A nanobody against a Bacillota acyl carrier protein

The binder covered a surface of Bacillota acyl carrier protein made up of the N-terminal region, the C-terminal helix and two neighbouring loops, where charged and polar side chains lay beside hydrophobic ones. All structures and binding outcomes here were computed, and none came from a laboratory measurement.

Target sequence: MQDVFDQVSRIVARILRVEESRVRPDSRFKQDLGADSINLVEIAMAIEQEFDITLEDEEVANITTVDAAVSYILRRT

Starting nanobody: QVQLVESGGGSVQAGGSLRLSCVASGDTLGISLVGWFRQAPGKEREGVAALWIVSLYTYYADSVKGRFTVSLDNAKNTVYLQMNSLKPEDTALYYCAAGDPNASGSLDPSQYAYWGQGTQVTVSA

The two are predicted to dock like this:
């Protein structure tokens, strides 16, 4: 469970070019970490590859924080 | 629906310790965040401590850092608040609250959907 948070945090930090320590469960991708729409696509693709899952567009639309992404992954794996 | 029940409140003298418990029951699968809040008479409810269940990140109000510790016992569906070095200004009704993964302020009461009834903590000088 914590492993998934750490893996997502590394993906997010790498793609957004922020320190991993800035990535918190309540961090919002856009408002807090500065992601644009291209960054969000890159993060989604990296998550699909890392966890061997498919991200459904309707459910992804409701994912605004890092912990929401982690929770979604845990339900799908 | 989620039910939260606090316990462990009481009266202690300044410098003493108490441990509060928050037991969650019902449909807990959507709960990612548990927070402790307090409200003294005539004051606004304020965040004290919070714990993110998956990542285990913790957050504390500045006024309690180093004195209070939040922890989780997964086996019992219970979150604890260990309160050490208590002061008279810690006197308040303490609430346990739960939030979902999209909460964006760990100590912000508006981000919490489920609330317990509260347990009173009284600290005498």
């Amino acid at each position: 469970m914590q492993d998934v948070f750490d893996q997502v945090s590394r993906i997010v930090a790498r793609i957004l070019r922020v320190e991993e320590s800035r990535v918190r469960p309540d961090s919002r991708f856009k408002q807090d970490l500065g992601a644009d729409s291209i960054n969000l696509v890159e993060i989604a693709m990296a998550i699909e590859q890392e966890f061997d899952i498919t991200l459904e567009d309707e459910e992804v639309a409701n994912i605004t924080t890092v912990d929401a992404a982690v929770s979604y992954i845990l339900r799908r794996t | 629906q989620v039910q939260l029940v606090e316990s462990g409140g009481g009266s202690v003298q300044a410098g003493g310790s108490l441990r509060l418990s928050c037991v969650a029951s019902g449909d807990t699968l959507g709960i990612s965040l548990v927070g402790w809040f307090r409200q003294a008479p005539g004051k606004e409810r304020e965040g004290v401590a919070a714990l993110w269940i998956v990542s285990l990140y913790t957050y504390y109000a500045d006024s309690v850092k180093g004195r209070f510790t939040v922890s989780l016992d997964n086996a019992k569906n219970t979150v604890y608040l260990q309160m050490n070095s208590l002061k008279p200004e810690d006197t308040a009704l303490y609430y346990c609250a739960a939030g979902d993964p999209n909460a964006s302020g760990s100590l912000d009461p508006s981000q919490y959907a489920y609330w317990g009834q509260g347990t009173q903590v009284t600290v005498s000088a």

Residues are numbered sequentially along each chain, not by an antibody scheme. The nanobody's CDR1 met the target helix at Asp67 and Ser71. CDR2 stretched from the target's Met1, Phe5 and Leu74 to its loop at Arg24, Pro25 and Asp26, while CDR3 reached Asp26, Arg28 and the segment from Asn62 to Ser71. Every swap was made in the nanobody, and each variant was compared with the current lead, the best design up to that point.

Variant 1. A103T with S104H, both in CDR3, was predicted to be harmless, leaving the starting design as the current lead. Thr103, like the alanine before it, only grazed the target's Asp26 and Thr65. His104 kept the serine's contact with target Arg28 and added a hydrogen bond to it, while binder Pro101 slipped off Asp67. The extra bond brought no net benefit in this pairing.

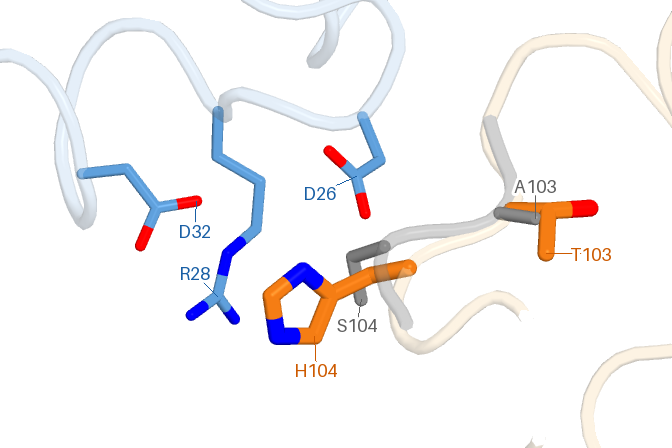
S104H and A103T near target Asp26, Arg28 and Asp32, with old side chains in gray, new ones in orange and target residues in blue. Only one of the repeated predictions is pictured each time, with dashes for its possible hydrogen bonds; the text counts only contacts that most of the models share.

Variant 2. The predicted effect of P101N was negative. This CDR3 proline had rested against the target helix at Asp67, Ala68 and Ser71, with its backbone hydrogen-bonded to Thr65. With asparagine, the complex could not be modelled reliably. Proline restricts the backbone and offers a nonpolar ring, so a flexible, polar replacement may have cost both loop shape and fit.

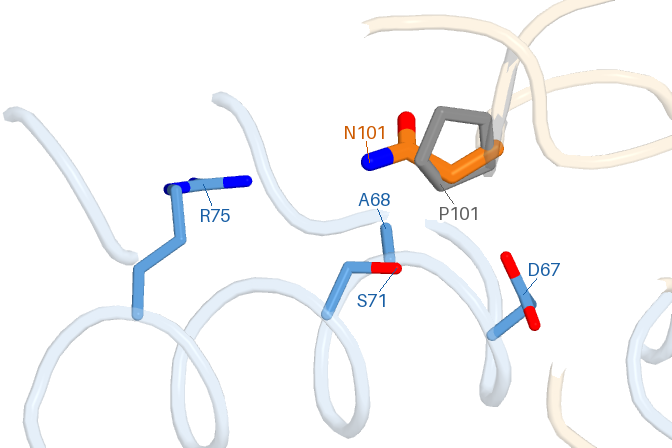
P101N beside target Asp67, Ala68, Ser71 and Arg75.

Variant 3. Predicted affinity fell with S104P and S106G. In the current lead, Ser104 lay against target Arg28 and Ser106 hydrogen-bonded to target Asp26; the variant had no dependable placement. Stiffening one point of CDR3 while loosening another could have reshaped the loop, though neither swap could be blamed individually.

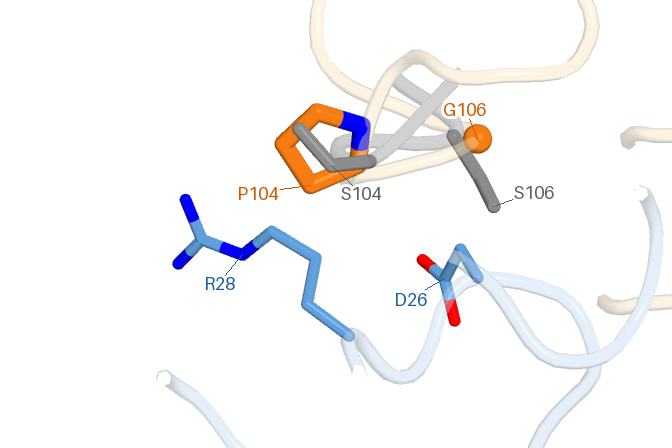
S104P and S106G with target Asp26 and Arg28.

Variant 4. S104D together with S106H was predicted to be harmful. Aspartate might seem a natural partner for target Arg28, but it also brought negative charge near Asp26, whose serine partner at binder position 106 was replaced at the same time. No trustworthy arrangement emerged, so there was no evidence of a salt bridge.

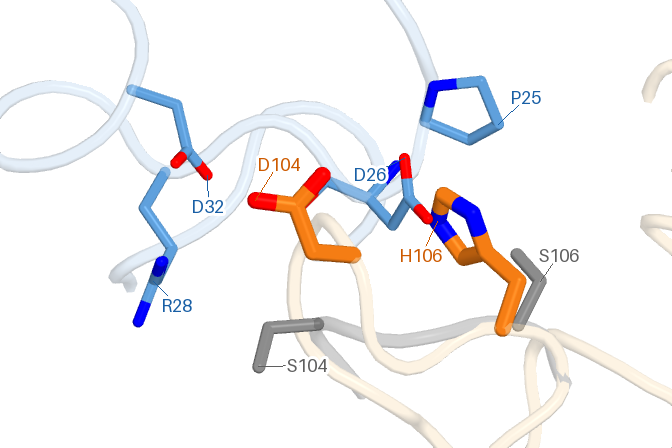
S104D and S106H overlaid on the earlier pose, near target Pro25, Asp26, Arg28 and Asp32.

Variant 5. For N102G with A103L, the predicted effect was negative. Binder Asn102 had hydrogen-bonded to the backbone of target Asn62, Thr64 and Thr65, and to the Thr64 side chain, whereas Ala103 hardly engaged the target. The variant's docking was uncertain. Losing the asparagine's amide was a plausible cause, although the bulkier leucine may also have interfered.

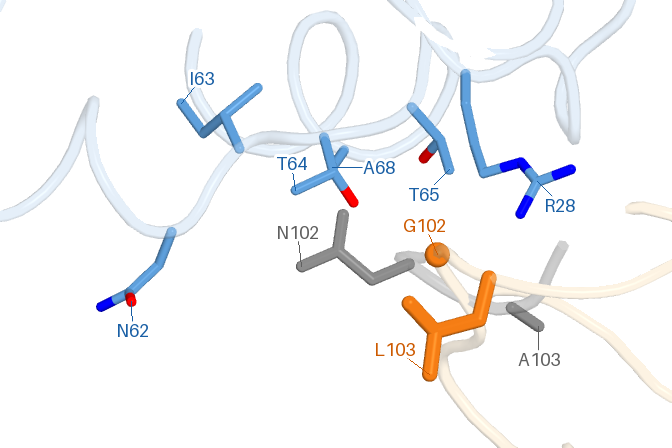
N102G and A103L overlaid on the earlier pose, with target Arg28, Asn62, Thr64 and Thr65.

Variant 6. S104R alone lowered predicted affinity. Where the small serine had sat against target Arg28, there was now a long, positively charged side chain, and the binder found no convincing position. Repulsion between the arginines or simple crowding could have been responsible.

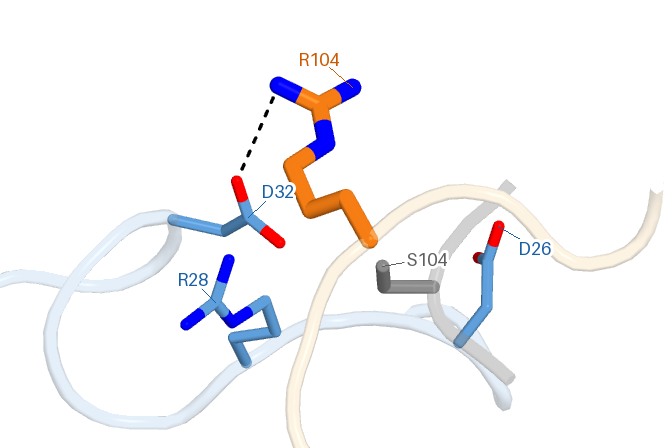
S104R near target Asp26, Arg28 and Asp32.

Variant 7. Combining Y59I in CDR2 with N102R in CDR3 was predicted to be harmful. Tyr59 had leaned on target Asp26 and hydrogen-bonded to it, which isoleucine's side chain cannot do. Arginine was probably too long to copy Asn102's bonds around target Thr64. With both sites altered and the complex unresolved, their contributions could not be separated.

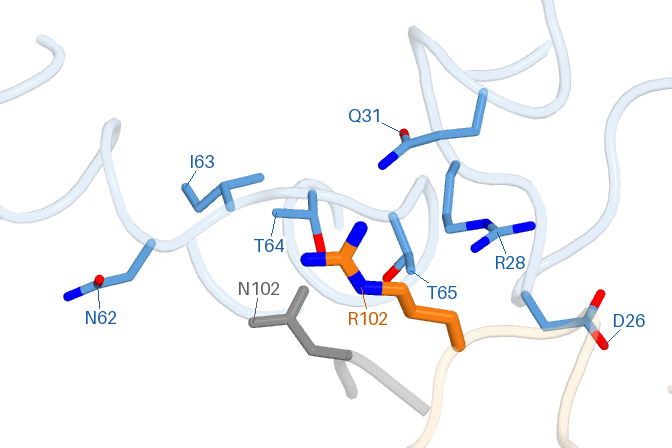
N102R overlaid on the earlier pose, among target Arg28, Asn62, Ile63, Thr64 and Thr65.

Variant 8. N102H and S106L brought a fall in predicted affinity. Histidine can form hydrogen bonds, but its ring may not have matched the geometry of Asn102's amide against the target backbone. Leucine meanwhile removed the hydroxyl that Ser106 had offered target Asp26. The modelled placement was too uncertain to show which mattered.

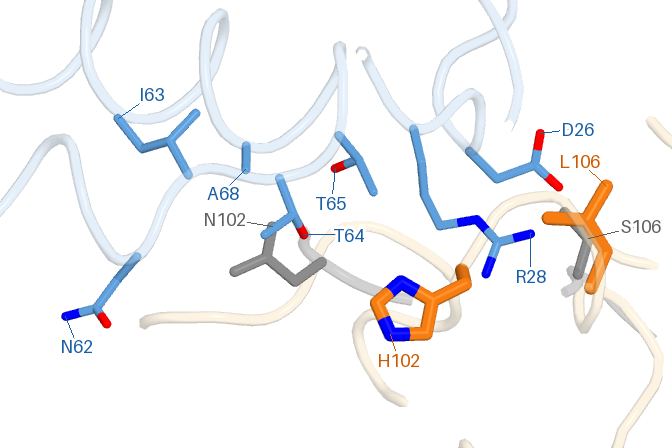
N102H and S106L overlaid on the earlier pose, with target Asp26, Asn62, Thr64 and Thr65.

Variant 9. The pair S32Y and S55Y had a negative predicted effect. Ser32 in CDR1 had hydrogen-bonded to target Asp67 and Ser71, and Ser55 in CDR2 had nestled against target Phe5. Tyrosine retains a hydroxyl but carries it much farther from the backbone. No credible complex formed, perhaps because one or both rings lacked room.

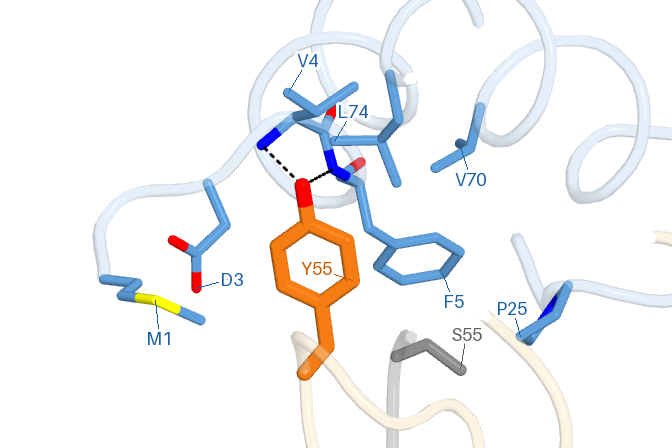
S55Y near target Met1, Phe5, Pro25, Val70 and Leu74.

Variant 10. S55V with Y57F, both in CDR2, was predicted to be harmful. Binder Ser55 had touched target Phe5, and Tyr57 had lain across Phe5, Arg24 and Pro25. More hydrophobic side chains looked reasonable here, yet the docking became unreliable. The earlier contacts did not explain this, as neither lost hydroxyl had shown a hydrogen bond to the target.

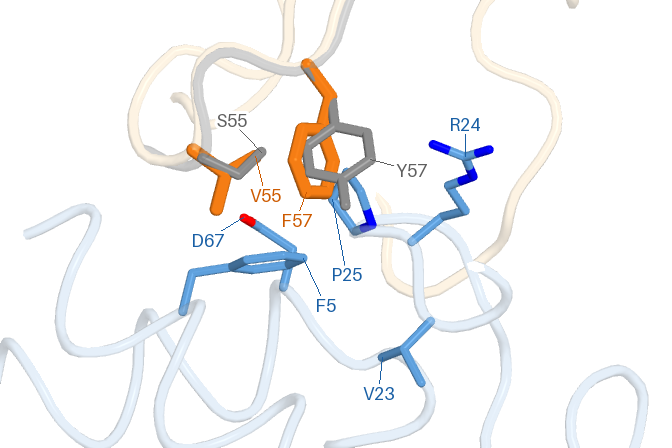
Y57F and S55V overlaid on the earlier pose, beside target Phe5, Arg24 and Pro25.

Variant 11. With P101I and S104G, predicted affinity dropped. Isoleucine kept nonpolar character where Pro101 had met the target helix, but gave up the ring's backbone restraint. Glycine removed the side chain facing target Arg28. The binder had no settled position, which, as in variant 2, was consistent with CDR3 needing to hold its shape.

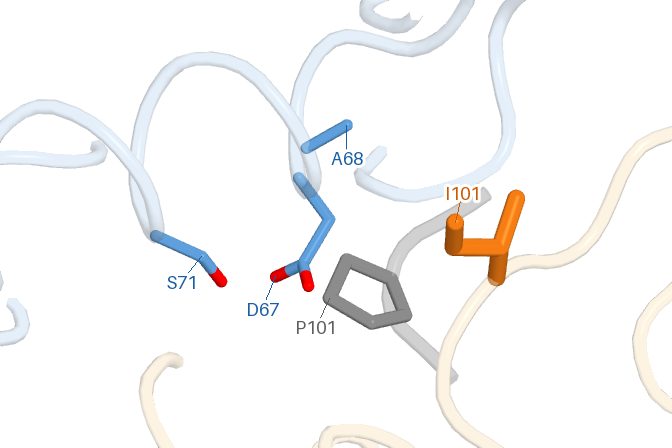
P101I overlaid on the earlier pose, next to target Asp67, Ala68 and Ser71.

Variant 12. The predicted effect of W52L plus V54Q was negative. In CDR2, the broad Trp52 ring had spanned target Pro25, Asp26 and Asp67, while Val54 touched the hydrophobic Met1 and Leu74. Leucine offered less surface and glutamine put a polar group in a greasy spot. Either could explain why the complex became poorly defined.

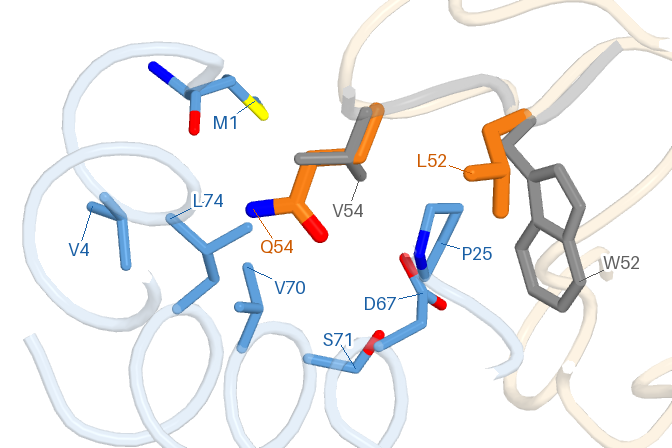
W52L and V54Q overlaid on the earlier pose, with target Met1, Pro25, Asp67 and Leu74.

Variant 13. G105E in CDR3 raised predicted affinity sharply, and this variant became the current lead. Gly105 had only brushed target Asp26, and Glu105 made no lasting target contact. The changes appeared elsewhere: binder Val54 gained contact with Val70, Ser55 with Pro25, and Asn102 packed against Thr64. Pro101 left Asp67, and Ser106 lost its hydrogen bond to Asp26. Replacing a flexible glycine may have settled the loop and reseated the binder, but the contacts alone did not account for so large a gain.

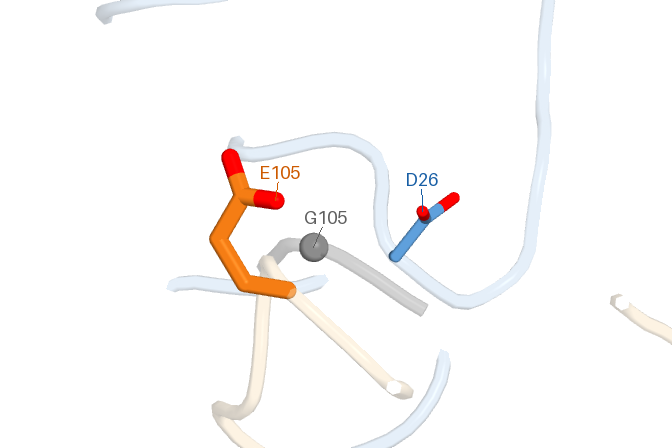
G105E with target Asp26.

Variant 14. S32F with S104N, added to the Glu105 design, was predicted to be very harmful. Phenylalanine could not reproduce Ser32's hydrogen bonds to target Asp67 and Ser71, and asparagine changed the shape presented to target Arg28. The variant could not be placed with any certainty, and the share due to each swap was unclear.

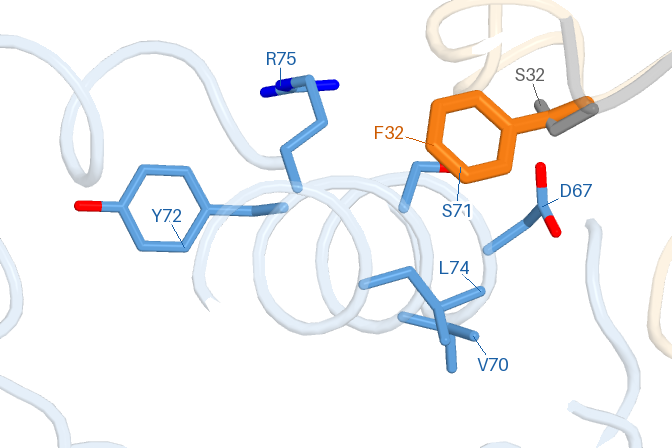
S32F overlaid on the earlier pose, near target Asp67, Ser71, Leu74 and Arg75.

Variant 15. Predicted affinity fell steeply with S104D alone. Serine's contact with target Arg28 gave way to an ill-defined complex. The aspartate may have been repelled by target Asp26 or by the binder's own Glu105. Since arginine had also fared badly in variant 6, this position appeared to tolerate charge of either sign poorly.

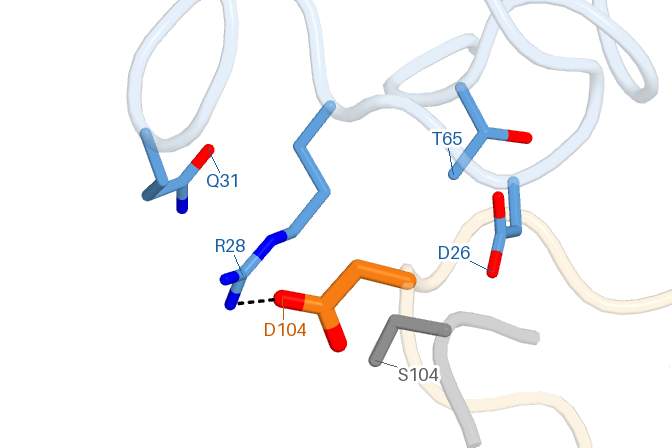
S104D among target Asp26, Arg28, Gln31 and Thr65.

Variant 16. S32Q and Y59F had a strongly negative predicted effect. In the current lead, Tyr59 hydrogen-bonded to target Arg24 and Asp26, and phenylalanine lacked the hydroxyl to do so. Glutamine remained polar but may have overshot Ser32's partners, Asp67 and Ser71. No reliable binding mode was found, and either change could have been the reason.

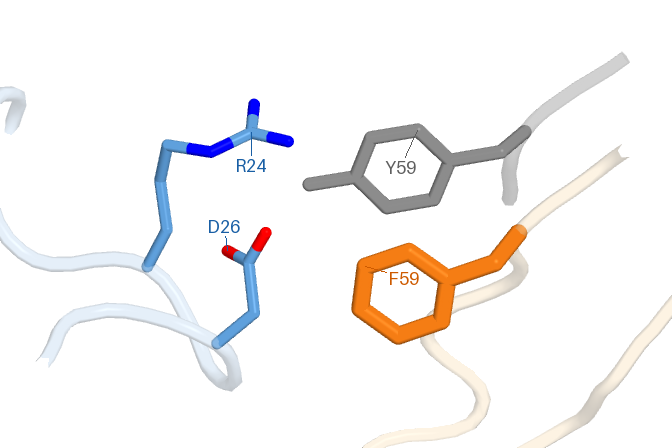
Y59F beside target Arg24 and Asp26.

Variant 17. G30W with S104H was predicted to be helpful, and both swaps passed into the current lead. Gly30 in CDR1 had made no stable target contact, whereas Trp30 lay against target Arg75, a pairing that suits an aromatic ring and a flat, cationic group. His104 again touched Arg28 and hydrogen-bonded to it. The unchanged outcome of variant 1 hinted that tryptophan mattered more, but neither swap was tested alone.

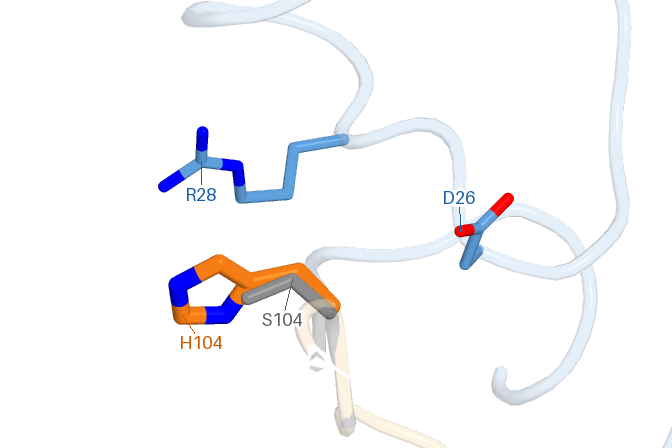
S104H with target Asp26 and Arg28.

Variant 18. Predicted affinity rose with V54I and S106P, giving a new current lead. Ile54 kept valine's contacts with target Met1, Val70 and Leu74, reached Ser71, and formed a backbone-to-backbone hydrogen bond with Gln2. Neighbouring binder Leu56 also came to rest on Gln2. Ser106 had no persistent contact by this stage, and Pro106 merely skimmed Asp26. Fuller hydrophobic packing, a stiffer CDR3, or both could have produced the gain.

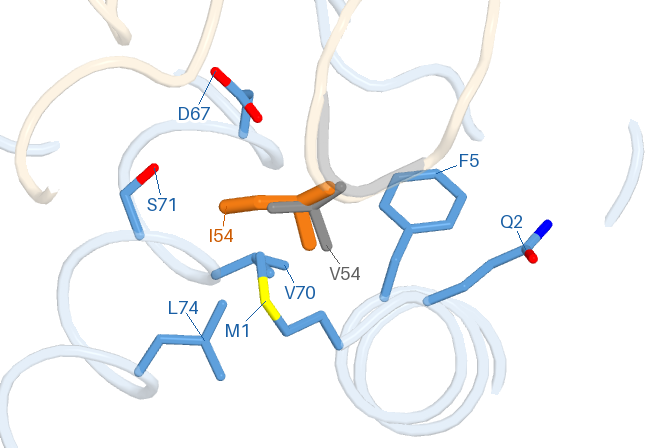
V54I among target Met1, Gln2, Val70, Ser71 and Leu74.

Variant 19. S32F on its own was predicted to be harmful and was not kept. Phe32 sat against target Ser71, but the serine's hydrogen bonds to Asp67 and Ser71 were gone. Binder Pro101 gained contact with Ser71, while Ile54 lost both that contact and its backbone bond to Gln2. The ring seemed to trade well-placed polar bonds for packing that disturbed CDR2.

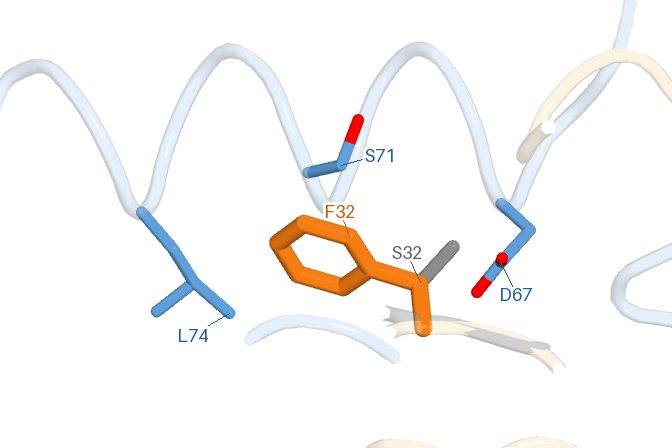
S32F next to target Asp67, Ser71 and Leu74.

The best design overall was variant 18, carrying G30W, V54I, S104H, G105E and S106P. Its predicted binding was far better than the starting nanobody's, and its interface was modelled with confidence.

Final nanobody: QVQLVESGGGSVQAGGSLRLSCVASGDTLWISLVGWFRQAPGKEREGVAALWIISLYTYYADSVKGRFTVSLDNAKNTVYLQMNSLKPEDTALYYCAAGDPNAHEPLDPSQYAYWGQGTQVTVSA

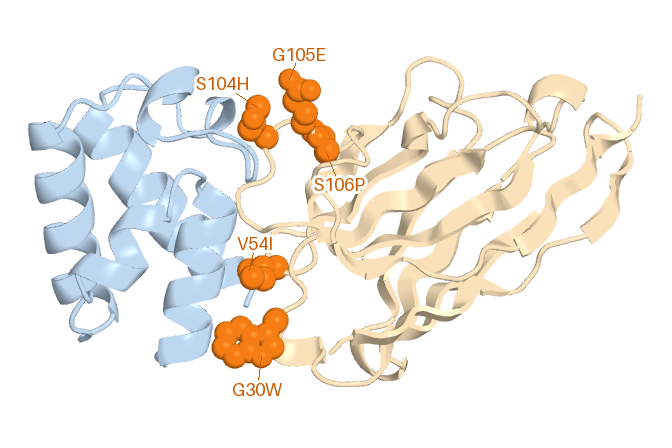
The whole final complex, with the target in pale blue, the binder in pale orange and side chains that differ from the start as orange spheres.

On the target's helical face, the predictions favored a small hydrogen-bonding serine at binder position 32 for Asp67 and Ser71, and a branched hydrophobic residue at 54 for Met1, Val70 and Leu74. Trp30 added packing and a backbone hydrogen bond at target Arg75. In CDR2, Trp52 and Tyr57 supplied aromatic surface around target Pro25, while Ser55 touched Phe5 and joined Ile54 and Leu56 in engaging Gln2. Binder Tyr59 was never replaced successfully, although it was not among the final contacts.

In CDR3, the predictions favored Pro101 against target Thr65 and Ala68, Asn102's compact amide at the loop around Thr64, and serine or histidine at 104 beside Arg28. Glu105 gave the largest predicted gain without steadily touching the target, and proline was accommodated at 106.

The clearest things to avoid were phenylalanine at binder position 32, asparagine in place of Pro101, and arginine or aspartate at 104, each predicted to be harmful alone. Replacing Trp52, Ser55, Tyr57 or Asn102 also fared poorly, but only in paired swaps, so the case for keeping each was less certain.